Designing a minibinder against the copper chaperone PCu(A)C

The starting design is an 84-residue helical minibinder that sits against PCu(A)C, a copper chaperone from Pseudomonadota. Nothing here comes from a binding measurement: every structure and every outcome is a prediction.

Target sequence: MLGLFSRRRLMVALASAVAASAAWAQPVVQVQDAWARATVPGQGATGAFMTLMAPQGATLVGVSSPTATAELHEMAMDGNVMRMRPLASLALPPGQAVTLKPGGLHVMLLDLKAPLAAGTTLPLTLQLRDAKGATTALDVQVTVRALNGGAMGQGMGHGPAHGR

Starting binder sequence: QSQEELKDAILEFLPILVYLLEKNGQTISREDVQELKSLSKDLERALRFIKKLYEKYKGKISDEDRREIEEMLDEFEEFFRRRQ

Predicted complex (target, then binder):
Amino acid sequence: MLGLFSRRRLMVALASAVAASAAWAQPVVQVQDAWARATVPGQGATGAFMTLMAPQGATLVGVSSPTATAELHEMAMDGNVMRMRPLASLALPPGQAVTLKPGGLHVMLLDLKAPLAAGTTLPLTLQLRDAKGATTALDVQVTVRALNGGAMGQGMGHGPAHGR
Amino acid sequence: QSQEELKDAILEFLPILVYLLEKNGQTISREDVQELKSLSKDLERALRFIKKLYEKYKGKISDEDRREIEEMLDEFEEFFRRRQ
Repeated sequence: MLGLFSRRRLMVALASAVAASAAWAQPVVQVQDAWARATVPGQGATGAFMTLMAPQGATLVGVSSPTATAELHEMAMDGNVMRMRPLASLALPPGQAVTLKPGGLHVMLLDLKAPLAAGTTLPLTLQLRDAKGATTALDVQVTVRALNGGAMGQGMGHGPAHGR
Repeated sequence: QSQEELKDAILEFLPILVYLLEKNGQTISREDVQELKSLSKDLERALRFIKKLYEKYKGKISDEDRREIEEMLDEFEEFFRRRQ
């Protein structure tokens, strides 16, 4: 009979490994419903939107994409005019959803290298600072949506770009 | 559901419009933004108002940015046409 001690050490090691693996698998930020509006030919800018939740809190400190210039913005009233204000960072309080939505906080995608066709995806990287101050990157696939949010055939039916 | 789809389409358009106007040294007033948002339940009125705004600004923006807005307006009109 190999001893009960070997089984206890194995169970402790397995429990520790499982706990460590679960902690390693937990994302700093959970991303839901990441999407961007499809573009027409010649359109050089569009918005991207998502919901972010950091279970332990985090700060979004930057956004980037290999296929566009990405900037974090908010729409705000400045006196009697609407302004688009760039943000260097966005706080994500612990356990609270922060929604980037049309008409509010959003990502602007600028200098688009190609049209964004409905039904495709666009890579976006979120630069995050966690509650401990460590910087991490989170890769997100952003779903491109047609006007109306769901019709798959609409984005592919755009005509050619207007002539000069 | 179609009223909500119209509201979403207007709100998706708004940041692009504001970006293009600011790029050209133009701003949109609080009154015009609030009127645009209030028209989210009436696509025909929203289209007319957006075209009226476009006419106000088209001589004050670059040819490239003007063409971009015109293409987006064409997409908006297509969206409306499908709803009839």

Binder helix 1 lies across the target's strands, from W35 and R37 to the methionines M75, M82 and M84. The following loop and helix 2 make backbone hydrogen bonds with target M82 and N80. Helix 4 meets the target loops around V40, Q43 and L147. All substitutions are in the binder, and each trial is made on, and compared with, the best design so far.

1. E12Y ranks worse. On helix 1, the glutamate forms a salt bridge with target R37 and rests against W35 and P102. Tyrosine keeps W35 and R37 and reaches L147, but gives up P102 and the charge pair. A ring seems a poor exchange for an acid here.

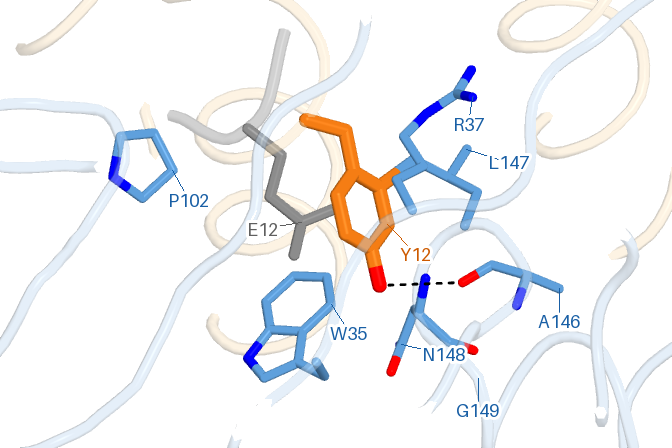
E12Y near target W35, R37, P102 and L147, with the old side chain gray, the new one orange and target residues blue. Throughout, dashed lines are the polar contacts of just the one model drawn; the discussion ignores those that don't recur across predictions.

2. E12D, E75D and R83Q together rank worse. D12 still pairs with target R37 but no longer reaches P102. On helix 4, D75 loses its own salt bridge to R37 and only grazes V40 and L147, while Q83 has no lasting contact. The binder also shifts. The shorter acids may lack reach, though the substitutions cannot be judged separately.

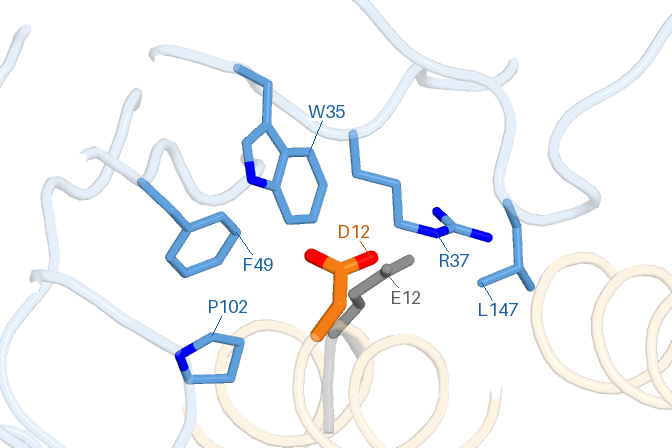
E12D with target W35, R37, F49 and P102.

3. The combination L11W, I16Q, E71H and M72T ranks worse. W11 loses the leucine's contact with target P102, and T72 retreats from Q43. Q16 trades packing on target T46 for contact with A45 and a hydrogen bond to Q43, and H71 bonds to the backbone of P41. Binder E75 also loses its salt bridge. The new hydrogen bonds apparently cannot cover these losses.

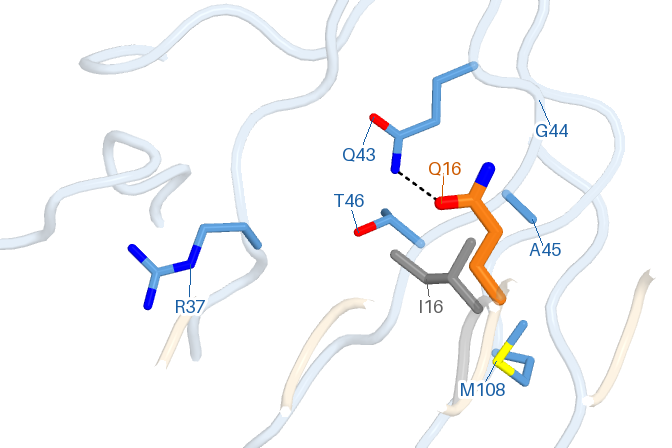
I16Q beside target Q43, A45 and T46.

4. With I16Q, Y19L, E68Y and F79H, the design ranks far worse. No reliable binding arrangement emerges, so the new contacts are unknown. The original residues span much of the site: I16 on target T46, Y19 on A45, M108 and L110, E68 on Q43 and G44, and F79 on L147 and N148. Disturbing them all at once may remove too much support.

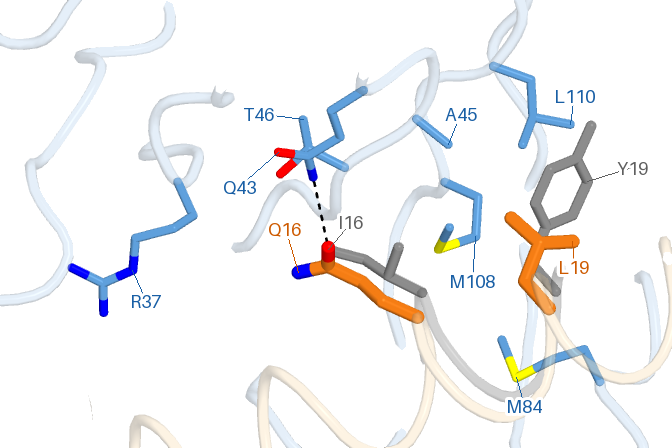
Y19L and I16Q with target A45, T46, M108 and L110.

5. P15M ranks better and becomes the best design so far. The proline, in the middle of helix 1, touches target M75 and H106. Methionine keeps both and adds F49, P102 and G103. Its long, flexible side chain probably fills this largely nonpolar patch more fully, and removing a proline may steady the helix. The gain comes even though binder E75 loses its salt bridge to target R37.

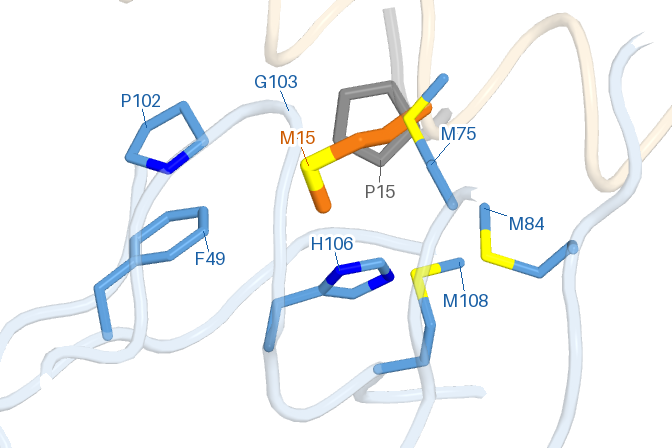
P15M among target F49, M75, P102, G103 and H106.

6. I28M, E31K and E68R rank far worse as a set. In the loop, M28 keeps the backbone hydrogen bond to target M82 but loses the isoleucine's packing there. K31, on helix 2, drops a hydrogen bond to target N80. E68 touches target Q43 and bonds to the backbone of G44 and A45, whereas arginine moves to G42. An acid can accept hydrogen bonds from backbone NH groups, a role arginine's side chain cannot take over, which may be part of the cost.

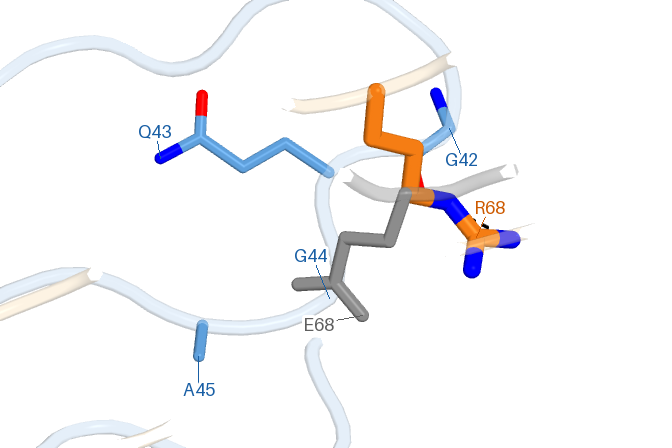
E68R beside target G42, Q43, G44 and A45.

7. E31K, E71N and E75V leave the ranking about the same, and are not kept. K31 again loses target N80, N71 bonds to the backbone of P41, and V75 packs against V40 as the glutamate does. Binder E5 gains salt bridges with target R37 and R145. Unless these gains mask a cost, E31K is unlikely to be the main problem in trial 6.

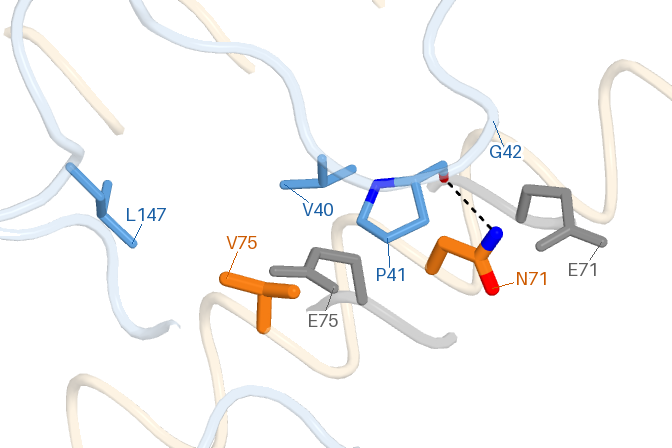
E75V and E71N near target V40 and P41.

8. On its own, I16P ranks worse. Isoleucine rests on target T46, while proline leaves it and merely brushes Q43, A45 and M108. Binder M15 and Y19 pick up contacts, but the lost packing and a likely distortion of helix 1 seem to matter more.

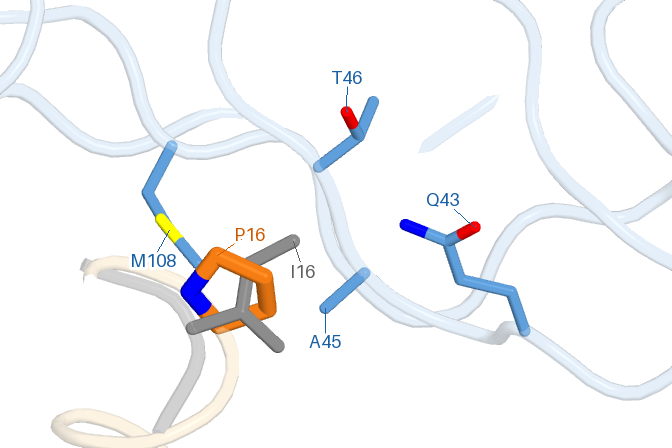
I16P with target Q43, A45, T46 and M108.

9. L20Y also ranks worse. This helix 1 leucine has no stable contact with the target, and tyrosine adds one with A45. Binder E31 loses its bond to target N80, but that loss is tolerated in trial 7, so the contacts offer no clear explanation.

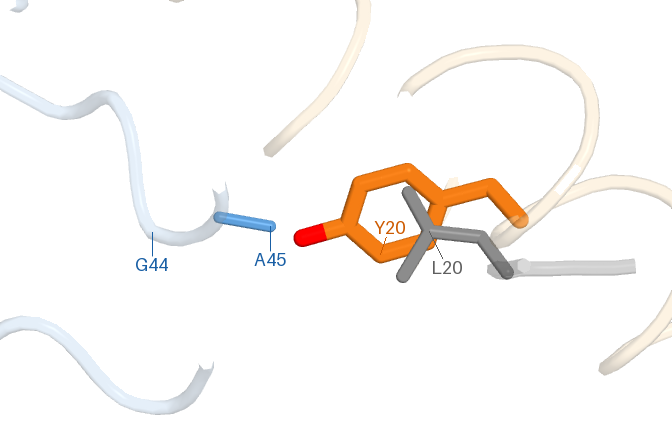
L20Y next to target G44 and A45.

10. E12P ranks far worse. Proline still touches target R37 and P102, but loses the salt bridge along with W35 and F49. Binder D8 and L14 lose their target contacts too, suggesting that proline unsettles the helix as well as removing the charge.

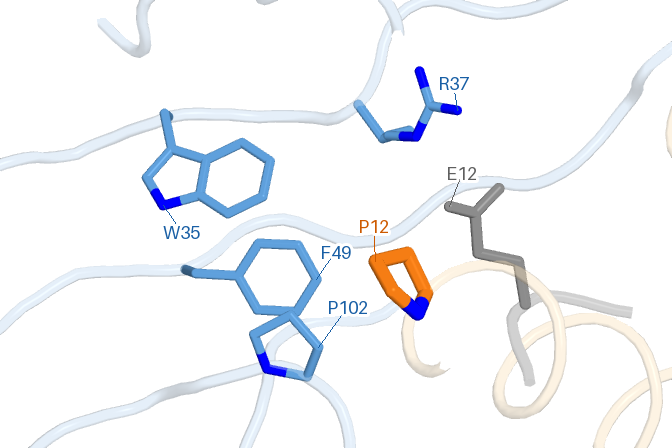
E12P with target W35, R37, F49 and P102.

11. Together, A9R, L14F and T27L rank better, and all are carried forward. Alanine hardly reaches target L147, while R9 packs against it and bonds to its backbone, despite lying near the like charge of target R37. F14 keeps the contact with target M75, and aromatic rings generally suit methionine. In the loop, L27 extends from target V81 to R83. Fuller packing is a plausible reason, but this trial cannot divide the credit.

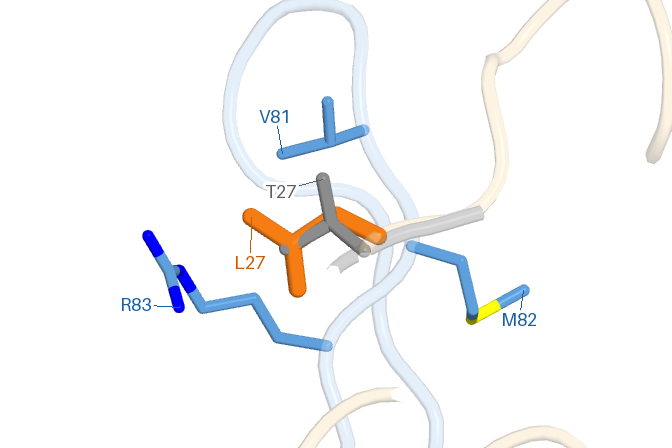
T27L beside target V81, M82 and R83.

12. E22Q, V33A, D63P and E71R rank better, giving a new best design so far. Q22, on helix 1, gives up a salt bridge with target R83, but keeps the hydrogen bond to M84's backbone and adds packing on that residue. A33 still touches target M77 and M82, and P63 stays off the interface. R71 turns a faint contact into a hydrogen bond with the backbone of target P41, whose carbonyl suits a donor. No single substitution is shown to be responsible.

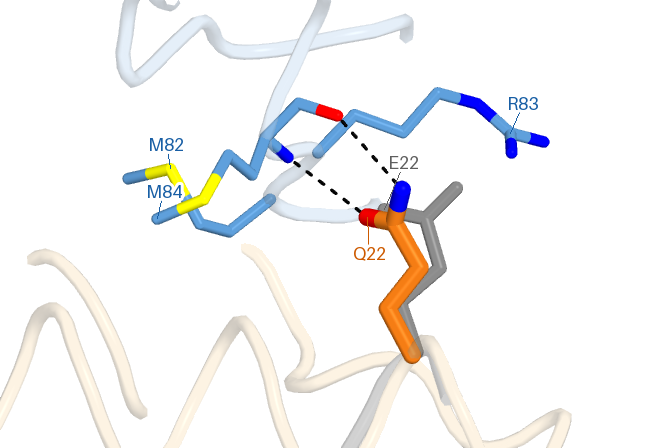
E22Q with target M82, R83 and M84.

13. Combining R9A, I16P, V18T and L73M ranks far worse. A9 loses the bond to target L147, P16 again leaves T46, and the more polar T18 keeps M75 but loses M82. Position 73 makes no steady target contact either way. I16P is already costly alone, and the other helix 1 losses may add to it.

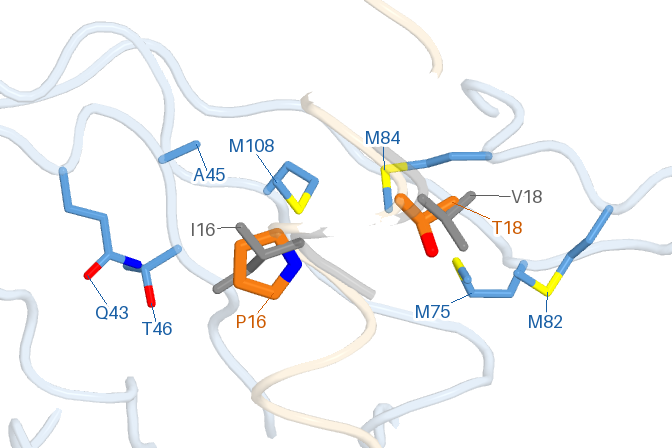
V18T and I16P with target T46, M75 and M82.

14. The design with E12V, F14H, R71Y and E78Y ranks far worse. V12 loses target W35 and the salt bridge to R37, H14 makes only glancing contact with M75, and Y71 swaps the bond to P41 for packing on G42. Y78 stays clear of the target. The blame cannot be divided, although the result fits the other replacements of E12.

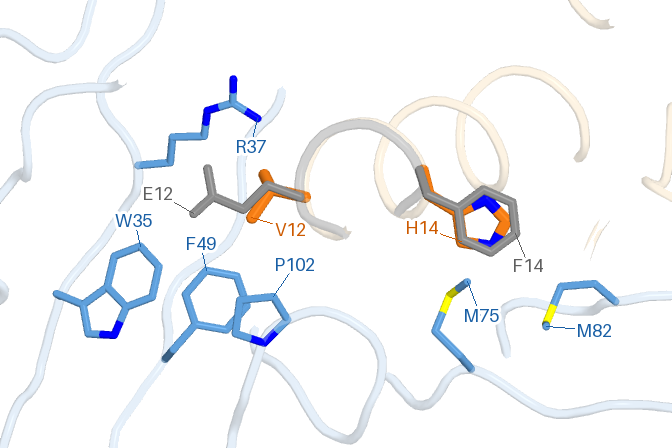
E12V and F14H near target W35, R37, F49 and M75.

15. R9D, F14Y and E78K rank worse. D9 forms a salt bridge with target R37, touches L147 and bonds to the backbone of N148 instead. Y14 stays on target M75, K78 makes no steady contact, and binder E12 loses target W35. The charge match looks attractive, yet it does not lift this combination, and the contacts leave the cause unclear.

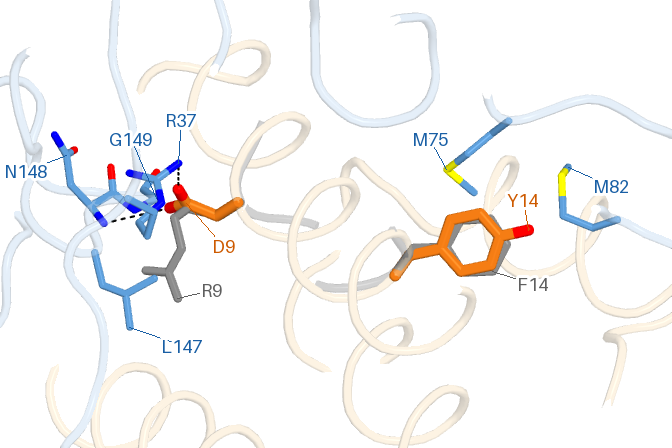
R9D and F14Y with target R37, M75, L147 and N148.

16. R9A by itself ranks worse. Alanine still touches target R37 and removes the nearby like charge, but loses the hydrogen bond to L147's backbone. This isolates a contribution from R9, and suggests that its reach and hydrogen bond outweigh any repulsion.

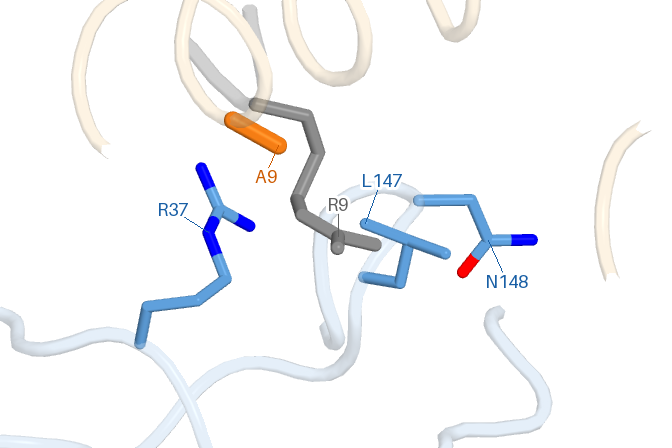
R9A beside target R37, L147 and N148.

The best design overall comes from trial 12 and carries A9R, L14F, P15M, E22Q, T27L, V33A, D63P and E71R. It ranks far better than the start, and its interface is predicted with confidence.

Final binder sequence: QSQEELKDRILEFFMILVYLLQKNGQLISREDAQELKSLSKDLERALRFIKKLYEKYKGKISPEDRREIERMLDEFEEFFRRRQ

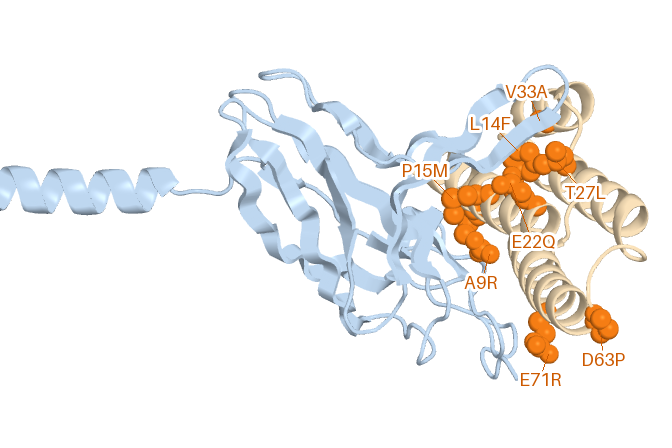
The final complex, with the target pale blue, the binder pale orange and side chains that differ from the start as orange spheres.

For this target, the predictions favor a binder built around helix 1. Single substitutions support arginine at position 9 for the backbone of target L147, glutamate at 12 for R37, methionine at 15 for F49 and H106, and isoleucine rather than proline at 16 for T46.

With less direct evidence, they favor nonpolar binder residues at 14, 18 and 27 against target M75, M82 and V81, and tyrosine at 19 against M108 and L110. Backbone hydrogen bonds hold the edges of the model: binder 22, 28 and 30 to target M84, M82 and N80, and an acid at 68 and a donor at 71 to the loop from P41 to A45.

The predictions argue against proline at binder positions 12 and 16, tyrosine at 20, and any of the tested replacements for E12. They also caution against treating an extra contact or salt bridge as an improvement in itself.